The target was bacterial dihydrofolate reductase.

Target sequence: MVLSFIVAASENNAIGVHNELPWRLPEDLKFFKRTTLGKPVIMGRRTFESLGKPLPGRLNVVLSQSGNITLPEGVLLFDSLAESIERVEEEDVAEAFIIGGGKIFELAMPYVDRMYITRVHTTINNADAFFPSIDHSHWKLVWEEKHTHDDKHEYDYTFQQFERIEL

Starting binder sequence: MKSFDDMTFAEIYEWVSEAPSKKNRRLRRIKLIILVILAGAGRDTPSSRKRLKKYFEKLVKLAEEAQ

In silico complex, binder last:
Amino acid sequence: MVLSFIVAASENNAIGVHNELPWRLPEDLKFFKRTTLGKPVIMGRRTFESLGKPLPGRLNVVLSQSGNITLPEGVLLFDSLAESIERVEEEDVAEAFIIGGGKIFELAMPYVDRMYITRVHTTINNADAFFPSIDHSHWKLVWEEKHTHDDKHEYDYTFQQFERIEL
Amino acid sequence: MKSFDDMTFAEIYEWVSEAPSKKNRRLRRIKLIILVILAGAGRDTPSSRKRLKKYFEKLVKLAEEAQ
Repeated sequence: MVLSFIVAASENNAIGVHNELPWRLPEDLKFFKRTTLGKPVIMGRRTFESLGKPLPGRLNVVLSQSGNITLPEGVLLFDSLAESIERVEEEDVAEAFIIGGGKIFELAMPYVDRMYITRVHTTINNADAFFPSIDHSHWKLVWEEKHTHDDKHEYDYTFQQFERIEL
Repeated sequence: MKSFDDMTFAEIYEWVSEAPSKKNRRLRRIKLIILVILAGAGRDTPSSRKRLKKYFEKLVKLAEEAQ
């Protein structure tokens, strides 16, 4: 199974301000949906709460150290990243996703094989959530697609795919 | 090789580090899980040993299935 990140991050690796995205990028939302649909998604509790409801058509897996969480039917709960990854391996799927937040990306970085990064070409100075820095000695850019701003997109953005370099 | 119950953490670390996992993502992740538990445990305790045994047995089974 391929384990992947999927994230939109600014030039300074900002991914959130007060549990919200710092931008509105409709084409990034479409990319996220078509890339993850039908596949397991692993996230931290705060990311799950920010969604308002489980992502449809996907197995939702929530990471939390708190045992006092009530989750909708069909949403799985783990207090261990390792256990959540092994549970998702049992789904016999080709790919699964880690979708945030910043602490979950940091914790999961050693385990992932692939990253889908939407690079948003701006700097966010008031961000409180970040994507970890990418060590380019371990990660190879294998595909990108550049997009310019328009009437619906405030910023230029680039879809990027990275693959882990085996050492 | 010794059984898991007779191995020290140093012996477990060496065995897992040397286990082949090239081009096998699941084996690579299981090896990494074990190595992270070893680093985080610091000491050989019954609780850390129980957790390690779970993943070590899974690694052995998956490595045999990959042959």

All structures and binding outcomes described here were computed, and none was measured.

## Trial 1

R26Y, I33L and Y55F were compared with the starting design, the first baseline, and predicted binding favored the baseline by a wide margin. The variant could not be placed reliably on the target, so only the old contacts offered clues.

In the binder's second helix, Arg26 had formed salt bridges with the target's Glu86 and Glu89, while Ile33 lay against the target's Ala82 and Tyr111. Tyr55, in the third helix, had touched target Ala82 and hydrogen-bonded to Glu83. Tyrosine cannot replace arginine's positive charge, which made R26Y a plausible culprit, but simultaneous changes cannot be judged separately.

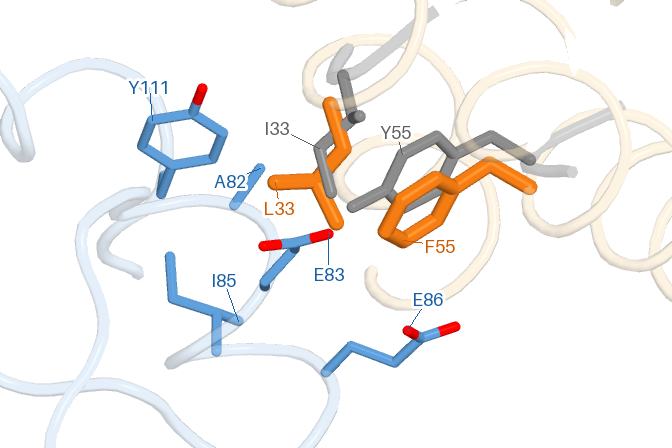
I33L and Y55F near target Ala82, Glu83, Glu86 and Tyr111, with old side chains in gray, new ones in orange and target residues in blue. Throughout, dashed lines are the polar contacts of just the one model drawn; the text goes by what most predictions agree on, which may be fewer bonds.

## Trial 2

This trial combined R25E, R51E and K58Y, which on this prediction would make binding much weaker. Again, no trustworthy arrangement of the complex emerged.

Binder Arg25, in the second helix, had rested on target Val2 and paired with Asp113. In the binder's third helix, Lys58 had paired with target Glu86, and Arg51 had grazed Ser80. Each change removed a positive charge, and the glutamates added negative ones. Against so acidic a surface, this probably traded attraction for repulsion.

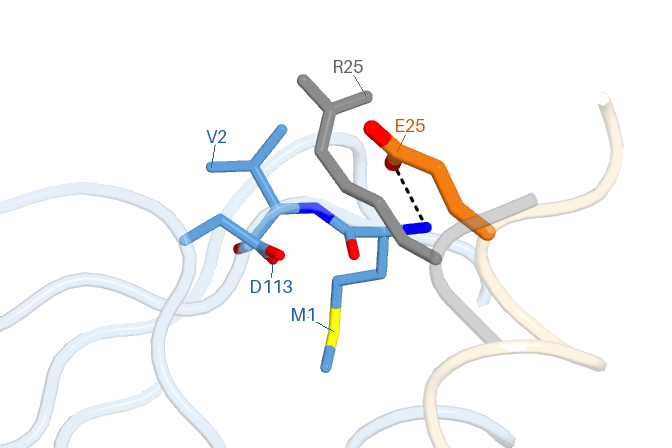
R25E beside target Met1, Val2 and Asp113.

## Trial 3

With R29Y alone, predicted affinity fell steeply, and the model found no dependable binding position.

Binder Arg29, in the second helix, had used its whole side chain. It lay against the target's Leu3 and Tyr111, hydrogen-bonded to the backbone of Met1, and formed salt bridges with Glu89 and Asp113. Arginine suits such a mixed site because it carries a charged tip on a flexible, partly nonpolar stalk. A rigid, neutral tyrosine presumably could not do the same work.

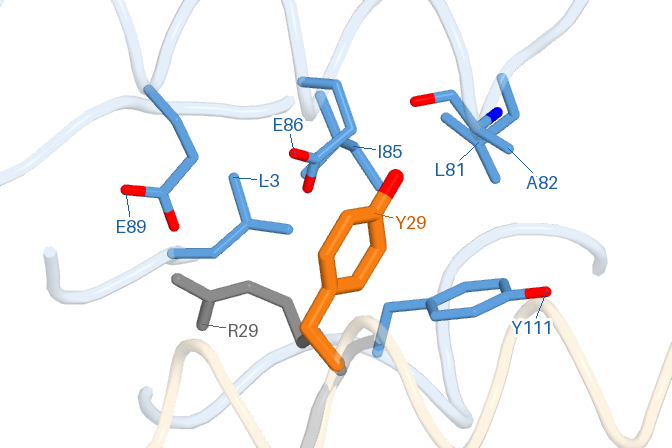
R29Y overlaid on the baseline complex, near target Leu3, Ile85, Glu89 and Tyr111.

## Trial 4

Applied to the baseline, I30L, R49E and Y55F were predicted to favor binding, and the variant became the new baseline.

Binder Phe55 gave up tyrosine's hydrogen bond to target Glu83 but lay along Ala82, Glu83 and Glu86. Even glutamate offers nonpolar carbons for a ring to cover. Binder Leu30, in the second helix, touched target Glu86 as isoleucine had, and position 49, in the third, made no lasting contact before or after. Elsewhere, binder Arg51 gained salt bridges to target Asp79 and Glu83, and binder Arg28 gained one to Glu166. A snugger fit of the third helix may explain the gain, though no change was isolated.

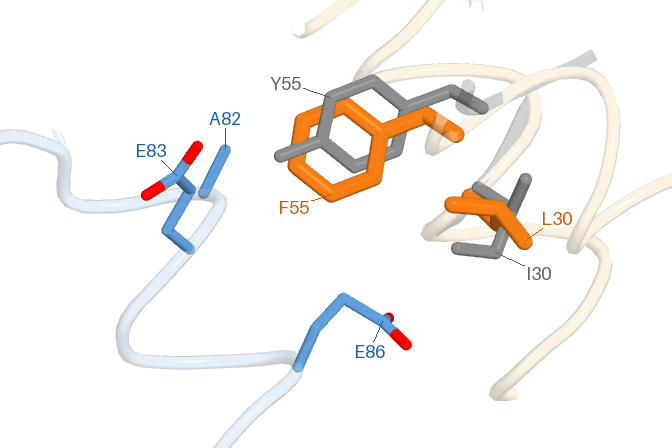
Y55F and I30L beside target Ala82, Glu83 and Glu86.

## Trial 5

For I33F, the computed verdict was better binding, and the change was carried forward.

Binder Phe33 kept isoleucine's contacts with target Ala82 and Tyr111 and also reached Ile85. The larger ring probably filled this hydrophobic patch more completely. There were costs nearby: binder Arg26 lost its salt bridge to target Glu89, binder Arg29 lost contact with Ile85, and binder Leu32 moved off Pro110. Because this was a single change, the net benefit could be credited to phenylalanine.

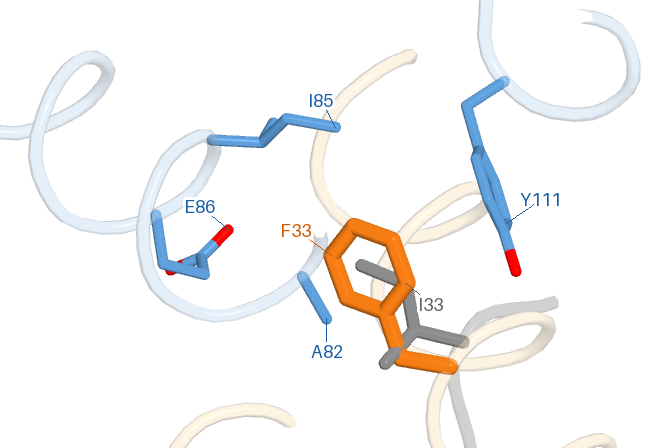
I33F among target Ala82, Ile85, Glu86 and Tyr111.

## Trial 6

Grafting K2P, I12V and R25P onto the baseline left its predicted grip on the target about the same, so the baseline stayed.

Binder positions 2, in the opening loop, and 12, in the first helix, had no sustained contact with the target. Binder Pro25 still touched target Asp113 but lacked arginine's salt bridge and its contact with Val2. Meanwhile, binder Arg28 gained hydrogen bonds to the backbone of target Pro110 and Tyr111, perhaps compensating. Proline is often tolerated at the start of a helix, which is where position 25 sat.

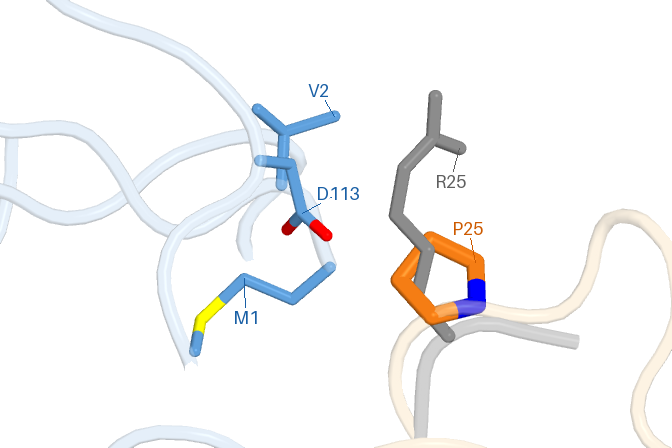
R25P beside target Met1, Val2 and Asp113.

## Trial 7

K2P on its own was set against the baseline, which held a large advantage in predicted binding.

Neither lysine nor proline at binder position 2 engaged the target, yet the binder settled in a different position. Its Arg26 switched from target Glu86 to Glu89, its Arg51 lost Asp79 and gained Glu86, its Leu30 left Glu86, and its Leu32 regained Pro110. These contacts did not explain why a remote change should matter so much, especially one tolerated in trial 6.

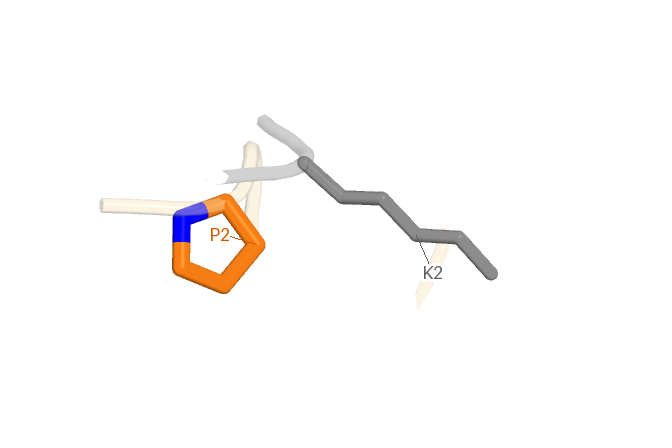
K2P with baseline and variant overlaid, and no target residue near enough to draw.

## Trial 8

Together, S21V, V36H and S47K would make binding stronger according to the prediction, and all three entered the baseline.

Binder Lys47, in the third helix, formed a salt bridge with Asp79 in a target loop, where serine had made no stable contact. Binder His36, in the second helix, only brushed target Tyr111, as valine had, and loop position 21 stayed out of the interface. Binder Arg28 exchanged its salt bridge to target Asp113 for a hydrogen bond to the backbone of Pro110. The new lysine pairing was the likeliest source of the gain, although it was not tested alone.

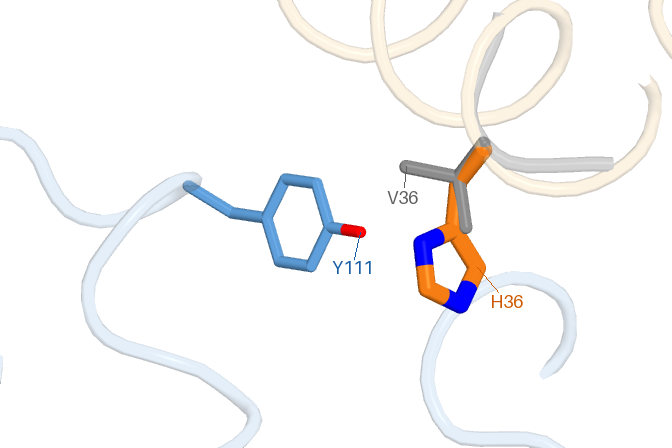
V36H beside target Tyr111.

## Trial 9

The changes K22R, F33M and K47E sent predicted affinity down and were not kept.

Binder Glu47 put a negative charge near target Asp79, replacing a salt bridge with likely repulsion. Binder Met33 touched the same target residues as phenylalanine (Ala82, Ile85 and Tyr111), although a flexible chain may cover them less well than a ring. Position 22, in a binder loop, remained uninvolved. The charge reversal offered the simplest explanation, but methionine could have contributed.

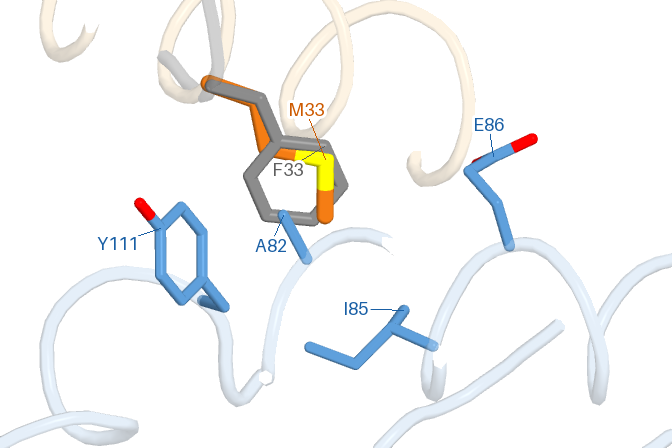
F33M among target Ala82, Ile85, Glu86 and Tyr111.

## Trial 10

Added to the baseline, S3K was essentially neutral for predicted binding and was not adopted.

Position 3, in the binder's opening loop, made no persistent contact as either serine or lysine. Extra positive charge seemed to offer little without an acidic partner within reach.

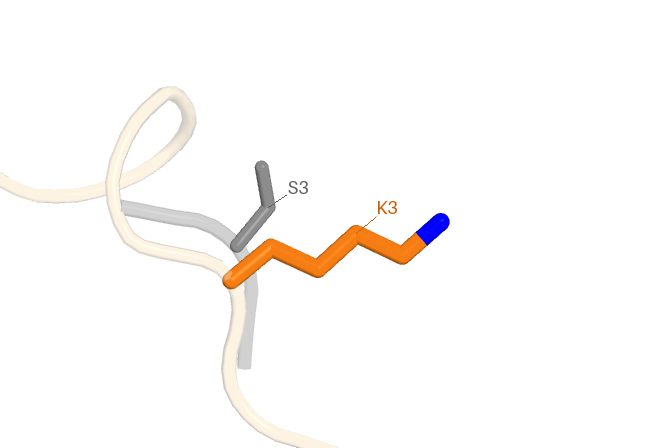
S3K, with no target residue near enough to draw.

## Trial 11

R26Y, K47H and F55E drew a computed verdict of far worse binding.

All three positions disengaged from the target. Binder Arg26 had paired with target Glu86 and leaned on Glu89, and binder Lys47 had paired with Asp79. Neutral tyrosine and mostly uncharged histidine were poor substitutes for those charges. F55E put an acid where the binder's ring had covered target Ala82, Glu83 and Glu86.

The binder also shifted, drawing its Arg25 off target Val2 and its Arg29 off Leu3 and Tyr111. New contacts from binder Lys23 to target Leu167, and from binder Arg28 to Tyr111 and Asp113, apparently did not make up the loss.

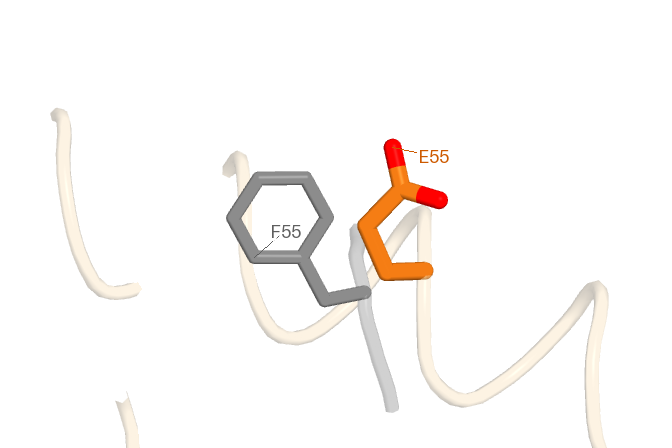
F55E with baseline and variant overlaid, and no target residue near enough to draw.

## Trial 12

Introducing E14A left the baseline's modelled hold on the target about the same, and the change was set aside.

Position 14 lay in the binder's first helix and had no regular contact with the target in either form. Removing a negative charge away from the interface seemed to matter little.

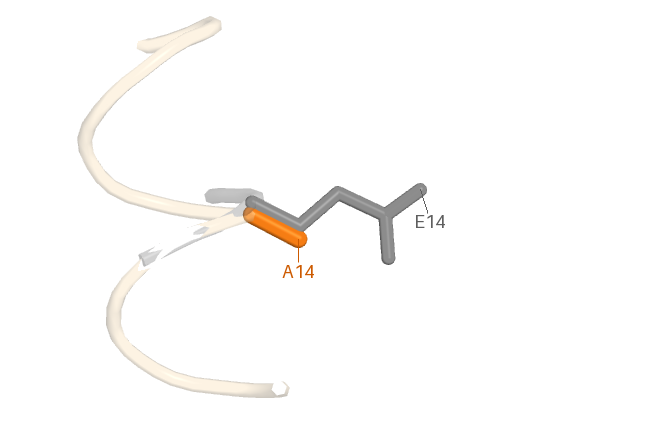
E14A, with no target residue near enough to draw.

## Trial 13

K2P, N24S and D44I against the baseline came out as a tie in predicted binding, so the baseline stood.

All three sat in binder loops and stayed clear of the target. Pro2 had now been tolerated in two combinations, so its large effect in trial 7 was weak grounds for treating Lys2 as a binding residue.

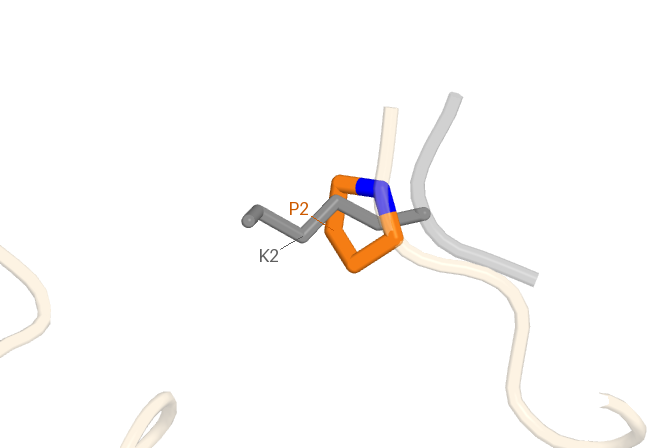
K2P, with no target residue near enough to draw.

## Trial 14

F33E, made alone, would weaken binding on this prediction, and phenylalanine was retained.

Binder Glu33 still touched target Ala82 and hydrogen-bonded to Tyr111, but it no longer packed against that ring or Ile85. Binder Arg29 lost its hydrogen bond to the backbone of target Tyr111, while binder Arg28 gained one there and paired with Asp113, and binder Leu32 regained Pro110. The added polar contacts probably could not repay the cost of placing a charge on a hydrophobic patch.

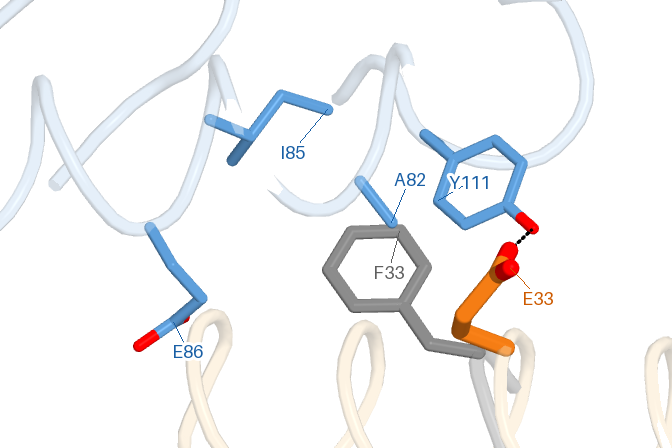
F33E among target Ala82, Ile85, Glu86 and Tyr111.

## Trial 15

With R28T, predicted affinity stayed roughly flat, and the baseline was unchanged.

Binder Arg28, in the second helix, had hydrogen-bonded to the backbone of target Pro110 but also sat near the target's positively charged Arg164. Threonine made no lasting contact. Losing an attraction and a repulsion together may have cancelled out, or both may have been minor.

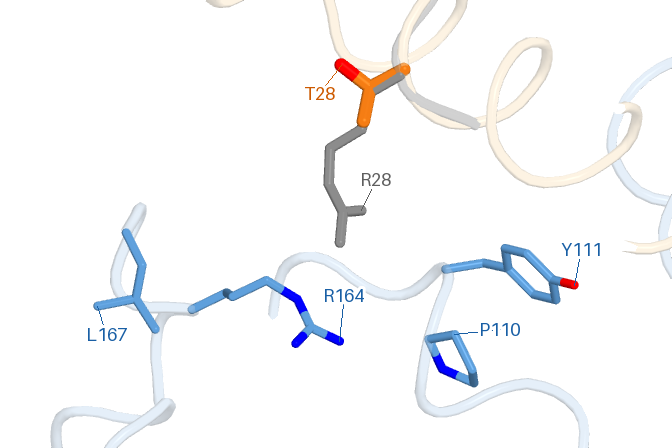
R28T near target Pro110, Tyr111, Arg164 and Leu167.

## Trial 16

Applied to the baseline, W15Y, K22G and R25P made little difference to computed binding and were not carried forward.

Binder positions 15, in the first helix, and 22, in the following loop, did not engage the target. Binder Pro25 only skimmed target Met1 and Asp113, giving up arginine's salt bridge to Asp113 and its contact with Val2. Binder Arg28 took over the pairing with Asp113 and hydrogen-bonded to the backbone of Tyr111. As in trial 6, this neighbor may have covered for the missing Arg25.

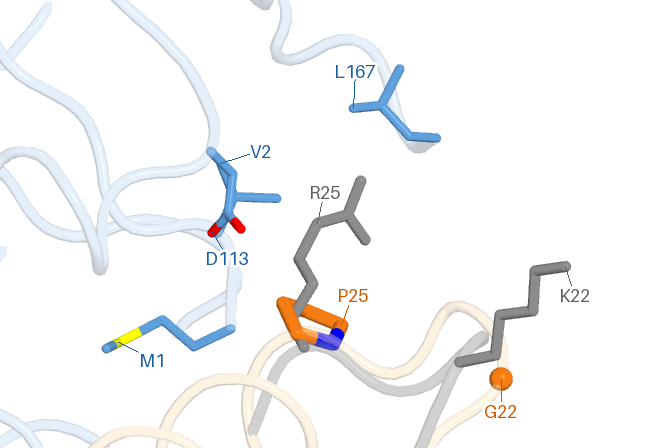
R25P and K22G near target Met1, Val2, Asp113 and Leu167.

## Trial 17

For the single change R26M, the prediction was far worse binding.

Binder Met26 still lay against target Glu89 but could not form arginine's salt bridge with Glu86. Binder Leu30 also lost contact with Glu86, and a new salt bridge to that residue from binder Lys54 did not rescue the design. Methionine keeps much of arginine's length without its charge, so the result suggested that the charged tip mattered here. That also fitted the losses with R26Y in trials 1 and 11.

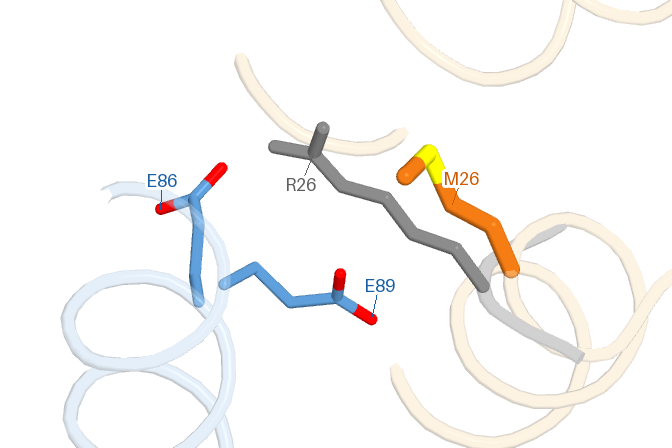
R26M beside target Glu86 and Glu89.

## Trial 18

Building R26N, R28E and R29M into the baseline greatly loosened its predicted grip, leaving no credible model of the complex.

The changes stripped positive charge from the binder's second helix. Asparagine could not replace Arg26's salt bridge to target Glu86, nor methionine Arg29's to Glu89 and Asp113. Binder Glu28 might have suited target Arg164, but there was no reliable structure in which to check. Earlier single changes pointed to positions 26 and 29 as the likelier causes.

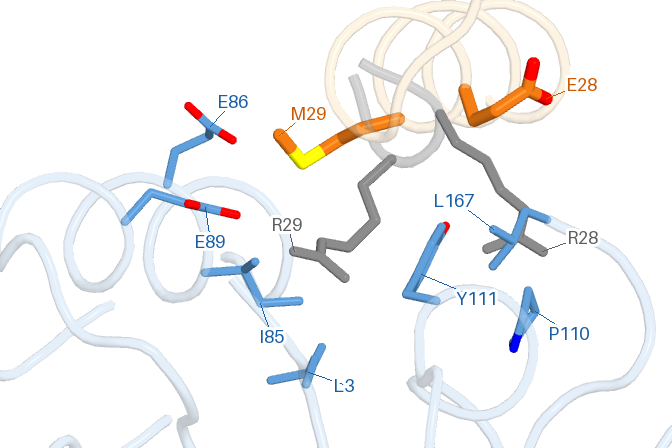
R29M and R28E overlaid on the baseline complex, near target Leu3, Glu89, Pro110 and Tyr111.

## What the predictions favored

The best design came from trial 8 and carried S21V, I30L, I33F, V36H, S47K, R49E and Y55F. It was predicted to bind far better than the starting design, with a confidently modelled interface.

Final binder sequence: MKSFDDMTFAEIYEWVSEAPVKKNRRLRRLKLFILHILAGAGRDTPKSEKRLKKFFEKLVKLAEEAQ

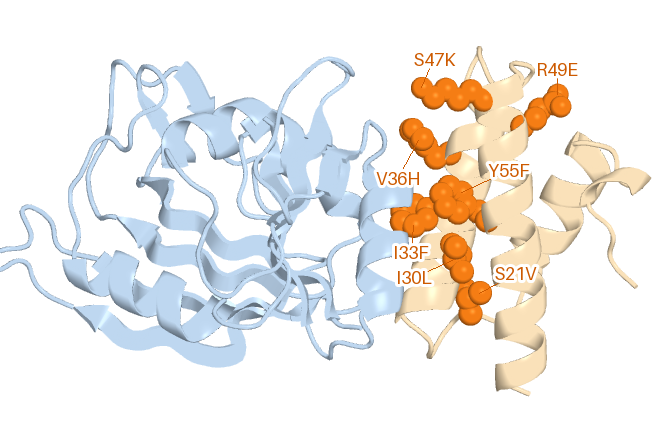
The final complex, with the target in pale blue, the binder in pale orange and side chains that differ from the start as orange spheres.

The predictions favored a binder that covered a hydrophobic patch and met the surrounding acids with positive charges. Single changes gave the firmest evidence: arginine at binder position 26 for target Glu86, arginine at 29 for Glu89 and Asp113, and phenylalanine at 33 for Ala82, Ile85 and Tyr111.

The supporting contacts were less directly tested. Binder Leu30, Leu32 and Phe55 supplied nonpolar packing, on target Glu86, Tyr111 and the Ala82 to Glu86 stretch respectively. In the binder's third helix, Lys47 paired with target Asp79, Arg51 with Asp79 and Glu83, and Lys58 with Glu86 and Glu90. Binder positions 25 and 28 tolerated proline and threonine respectively, and most changes away from the interface did little.

The predictions disfavored removing the arginines at binder positions 26 and 29 or putting an acid at 33. Judging from combined changes, they also disfavored acids at 25, 47, 51 or 55, which faced the target's own negative charges.